# Mutating a minibinder against a cobalamin-binding protein

The target is a bacterial cobalamin-binding protein, or possibly one domain of it. Its site spans a helical face and neighbouring loops and strands, where a helical, 72-residue minibinder is modelled.

Target sequence: MVDETLLEEFEQALLSLDRLAVKNLLTKFSSSESPIELIEKLVVPALNHIGFEWEAGRVALSQVYMSGRLCEEFVKTILPHADFKRKDQPNMAIAVLEDYHLLGKRVVYSVLRASGFELLDYGRVTVDEVVSRVKADQIDILLISVLMLPSALRIKDLKAKLNQQGIAVKLIVGGAPFRFDANLWKEVGADAMGKNASEAINIITHFMESQT

Starting binder: SSEEEDLADMPAAEVLEELLDEAWEKVKDSKDGEEIRRVLRDVDAKIAANPGIVRFLRRAPSAVRDVMTGNF

All structures and outcomes here are computed predictions, untested by experiment. Mutations are always in the binder, and each design is compared with the baseline, the best design so far.

## D21E, S62K and D66E

Together, D21E, S62K and D66E are predicted to be beneficial, and they enter the baseline. In helix 1, the longer E21 keeps the hydrogen bond to target Y65 and salt bridge to R69, while adding packing on Y65 and a bridge to R106. In helix 4, K62 packs on target F180, and E66 now packs against its salt-bridge partner, target R179. Longer reach may help, but no single mutation can be credited.

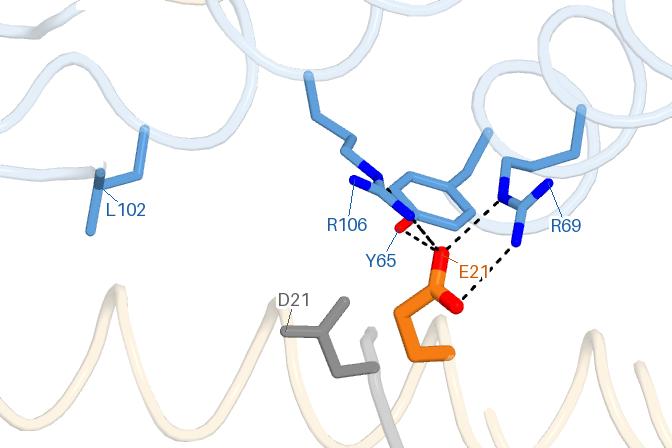
D21E beside target Y65, R69, L102 and R106, with the old side chain gray, the new one orange and target residues blue. In every panel, a dashed line is a polar contact in that particular model; a bond that most other predictions lack is treated as absent in the text.

## D44H

D44H, in helix 2, is predicted to be strongly deleterious. The aspartate hydrogen-bonds to both side chain and backbone of target S62. Histidine loses the backbone bond, suggesting that a compact carboxylate fits here better than a ring.

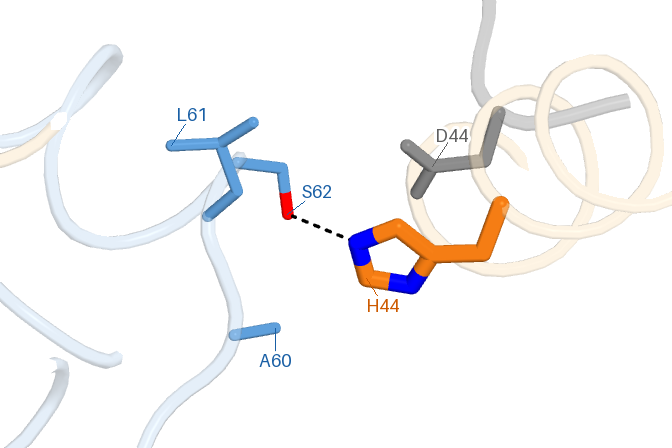
D44H with target A60, L61 and S62.

## K28R

The prediction for K28R, in helix 1, is neutral, so the baseline stands. Both residues make a backbone hydrogen bond with target R19, which plausibly explains why exchanging one long, basic side chain for another matters little.

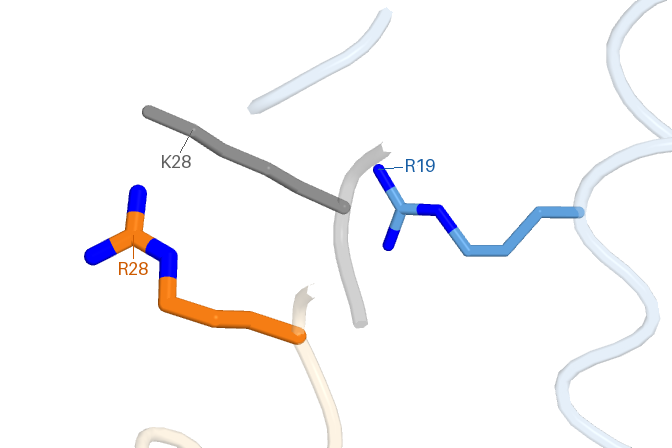
K28R next to target R19.

## V27K

V27K comes out as strongly deleterious. This helix 1 valine only grazes target L17, R19 and M66, and lysine finds no lasting partner. Salt bridges appear elsewhere, while binder E21 stops packing on target Y65. The contacts hardly explain so large a penalty; the charge may disturb the binder's own packing.

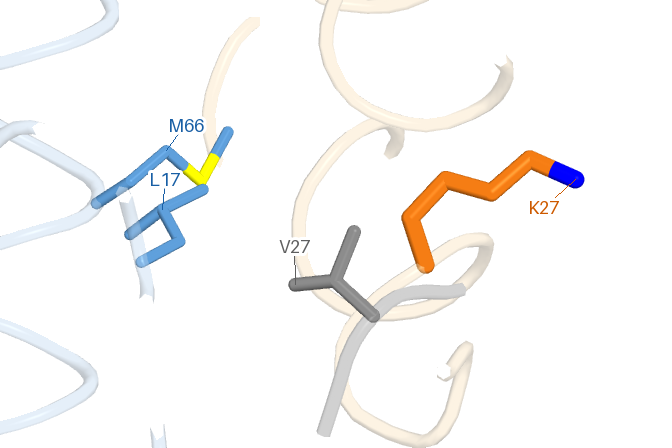
V27K near target L17 and M66.

## E21D and W24Q

Pairing E21D with W24Q is predicted to be strongly deleterious. D21 keeps its polar contacts but no longer packs on target Y65. Nearby in helix 1, tryptophan covers target M66, R69 and L70, whereas glutamine misses L70. Reduced nonpolar coverage is a likely cause, though either mutation could contribute.

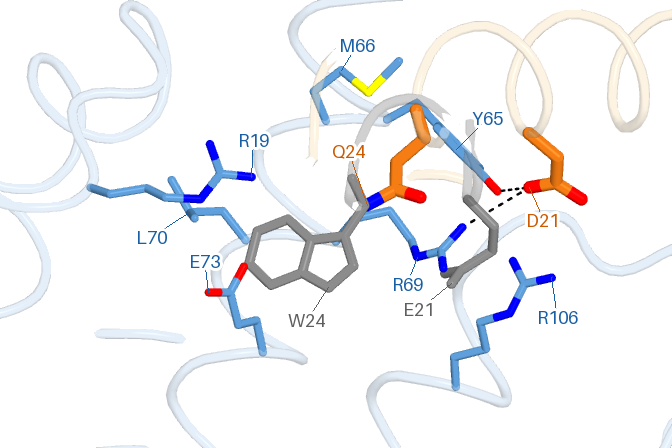
W24Q and E21D facing target Y65, M66, R69, L70 and R106.

## L16N and E21D

L16N with E21D is also strongly deleterious in the prediction, and the binder cannot be placed with confidence. Binder L16, in helix 1, had packed on target L61. Since the starting design accommodates D21, suspicion falls on the polar asparagine at this hydrophobic contact, but it is not tested alone.

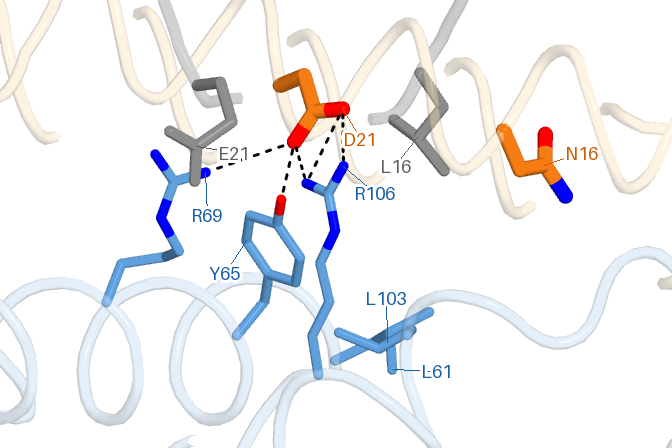
E21D and L16N with target L61, Y65, R69, L103 and R106.

## D9L, E17P and K62G

The combination of D9L, E17P and K62G is predicted to be deleterious. Binder position 9 has no stable target contact either way, and position 17 remains peripheral. G62 gives up the packing on target F180. Proline and glycine both tend to destabilize helices, which may add to the cost.

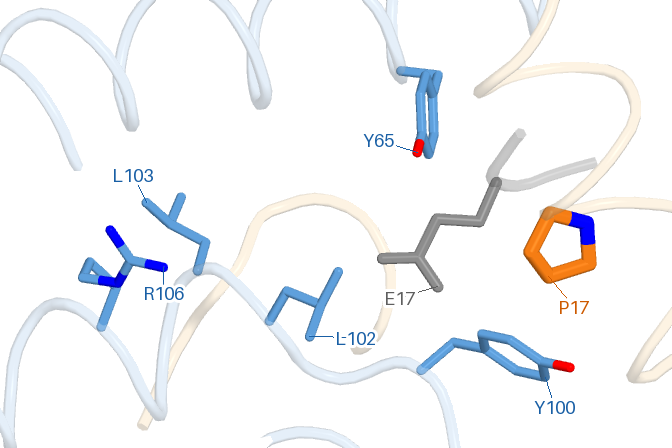
E17P near target Y65, Y100, L102, L103 and R106.

## V67H and T69S

Changing helix 4 with V67H and T69S gives a neutral prediction, and neither is kept. Histidine extends the valine's packing on target H101 to Y100 and L147, while serine, like threonine, only brushes target L47 and N48. Binder M68 loses its contact with target L61, so gains and losses may cancel.

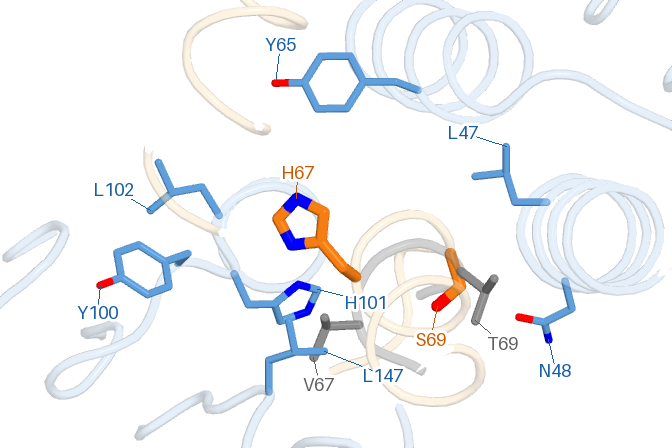
V67H and T69S among target L47, N48, Y100, H101 and L147.

## N50D and A60N

N50D and A60N, both in loops, are jointly predicted to be beneficial and are carried forward. Position 50 stays clear of the target, but N60 reaches target M148, which alanine did not. Binder D6 and L7 also settle against target P150. Better coverage of this edge may explain the gain, though the mutations' shares are unknown.

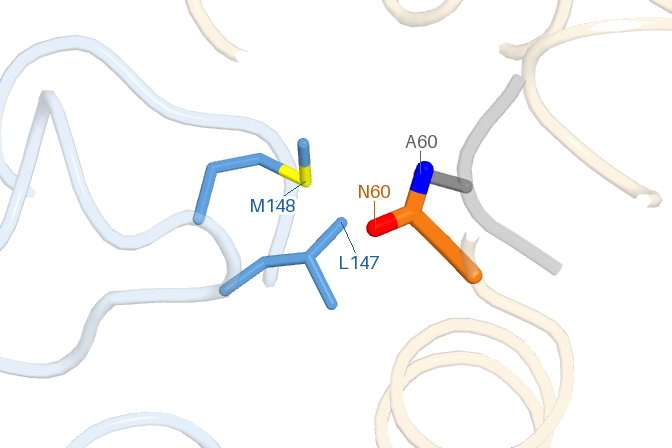
A60N beside target L147 and M148.

## M10R, L20F and F56T

A deleterious outcome is predicted for M10R, L20F and F56T together. In helix 1, F20 adds target L61 and M66 to the leucine's contacts with S62 and Y65. However, binder M10 and F56, in helices 1 and 3, both lose target M148 on becoming polar, and the packing on target P150 disappears. Those losses may outweigh the ring's extra reach.

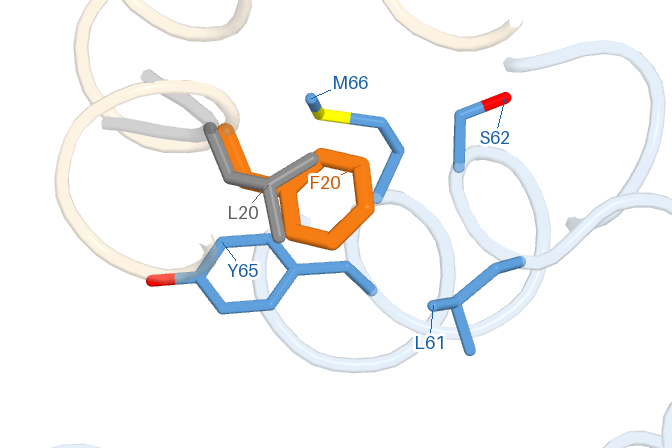
L20F against target L61, S62, Y65 and M66.

## W24R and R65F

W24R with R65F is predicted to be strongly deleterious. R24 gains a salt bridge to target E73, but loses L70 and brings positive charge close to R69. In helix 4, F65 preserves packing on target G51, F52 and W54 but cannot form the arginine's bridge to E55. Either change could be costly.

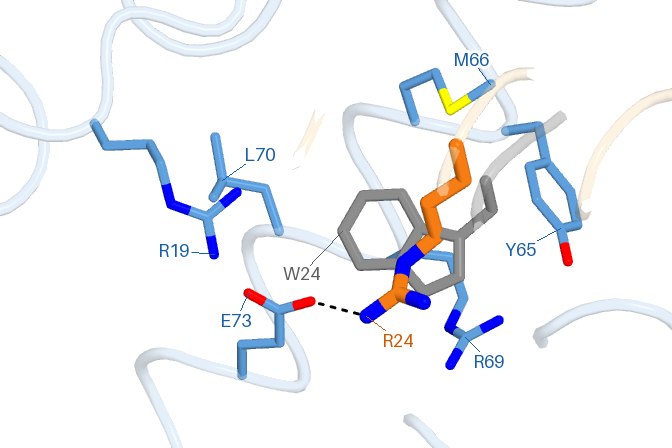
W24R with target M66, R69, L70 and E73.

## L20I, K28E and N60L

Combined, L20I, K28E and N60L are predicted to be strongly deleterious, leaving no reliable binding arrangement. The original residues contacted target S62 and Y65, R19, and M148, respectively. Isoleucine's branching could fit poorly in helix 1, but there are no dependable new contacts from which to assign a cause.

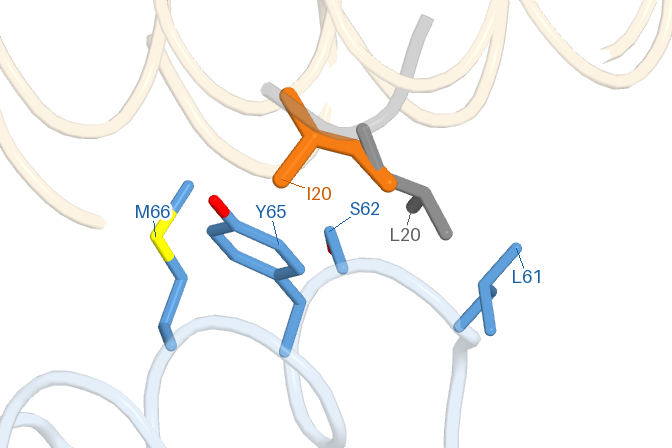
L20I near target L61, S62, Y65 and M66.

## R65Y

On its own, R65Y is predicted to be deleterious. Tyrosine still packs on target G51 and F52, but loses W54 and the salt bridge to E55. Arginine seems to suit this spot because it offers both a long packing surface and a positive tip, which neither aromatic replacement supplies.

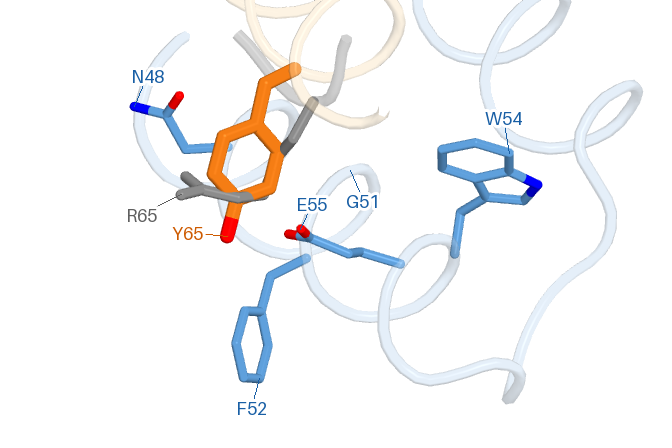
R65Y with target G51, F52, W54 and E55.

## V67D

The model predicts V67D to be beneficial, and it joins the baseline. Valine packed on target H101 and L147. Aspartate hydrogen-bonds to H101 and the backbone of target L102 and L103, while its own backbone bonds to that of G104. Binder M68 also gains packing on target L102 and V64. The target's backbone NH groups probably cradle the carboxylate, a fit unavailable to valine or histidine.

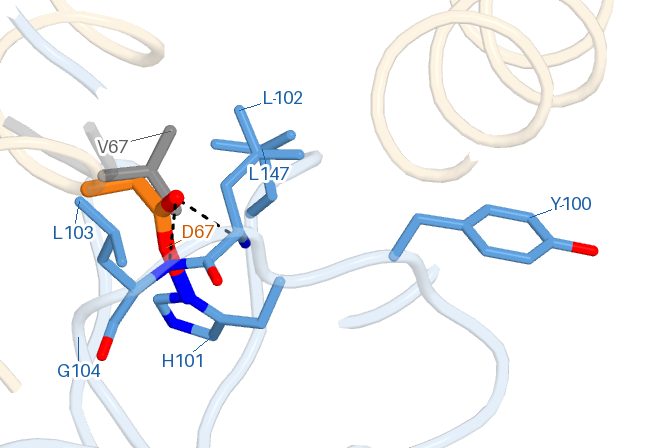
V67D beside target H101, L102, L103, G104 and L147.

## L20Y and N71R

L20Y plus N71R is deleterious in the prediction. Y20 spreads onto target L61 and M66 and bonds to the S62 backbone, but binder D44 loses its own bond to that backbone, and binder L16 leaves target L61. The ring may crowd its neighbours. Near the binder's C-terminus, R71 also approaches the like-charged target R179, so the cause is ambiguous.

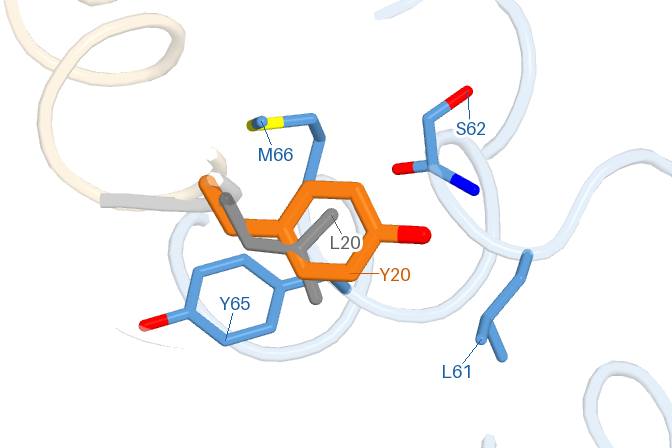
L20Y against target L61, S62, Y65 and M66.

## E21L

E21L is predicted to be neutral and is not adopted. Leucine gives up the hydrogen bond to target Y65 and the salt bridges to R69 and R106, making only glancing contact. Those polar interactions apparently add little net benefit here, perhaps because they must compete with water.

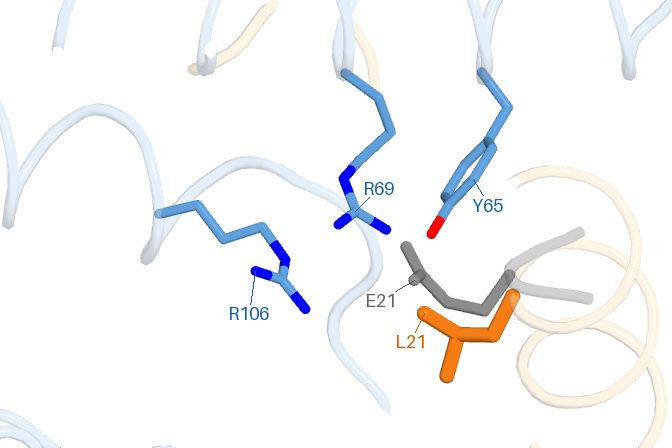
E21L near target Y65, R69 and R106.

## The best design

The best design carries D21E, N50D, A60N, S62K, D66E and V67D. It is predicted to be a large improvement on the start, with a confidently modelled interface.

Final binder: SSEEEDLADMPAAEVLEELLEEAWEKVKDSKDGEEIRRVLRDVDAKIAADPGIVRFLRRNPKAVREDMTGNF

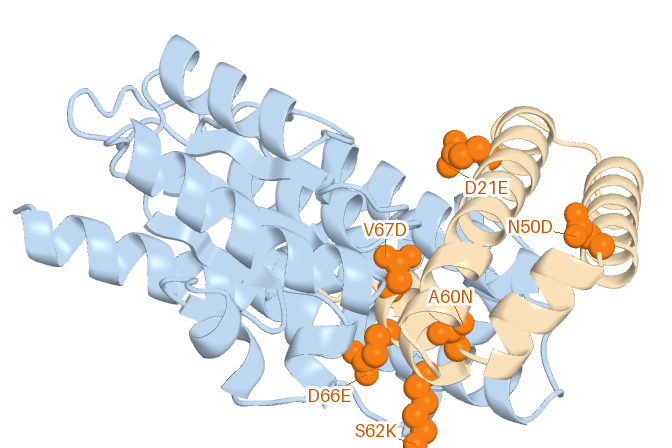
The whole final complex, with the target pale blue, the binder pale orange and side chains that differ from the start as orange spheres.

## What this target wants

The predictions favor aspartate at binder position 67, against the target's H101–G104 segment, aspartate at 44 for target S62, and arginine at 65 for target W54 and E55. Each is supported by a single mutation, as is keeping valine over lysine at 27.

Combined mutations suggest, less firmly, keeping the binder's hydrophobic surface: L16 on target L61, L20 on target S62 and Y65, W24 over target M66, R69 and L70, and M10 and F56 around target L147 and M148. Binder M68 and F72 also pack extensively, though neither is mutated. Binder K62 and E66 fit beside target F180 and R179, while position 21 accepts glutamate or leucine, and 28 lysine or arginine.

The modelled designs argue against polar replacements in the hydrophobic patches, helix-breaking residues, aromatic rings at binder positions 20 and 65, and new positive charge beside target R69 or R179.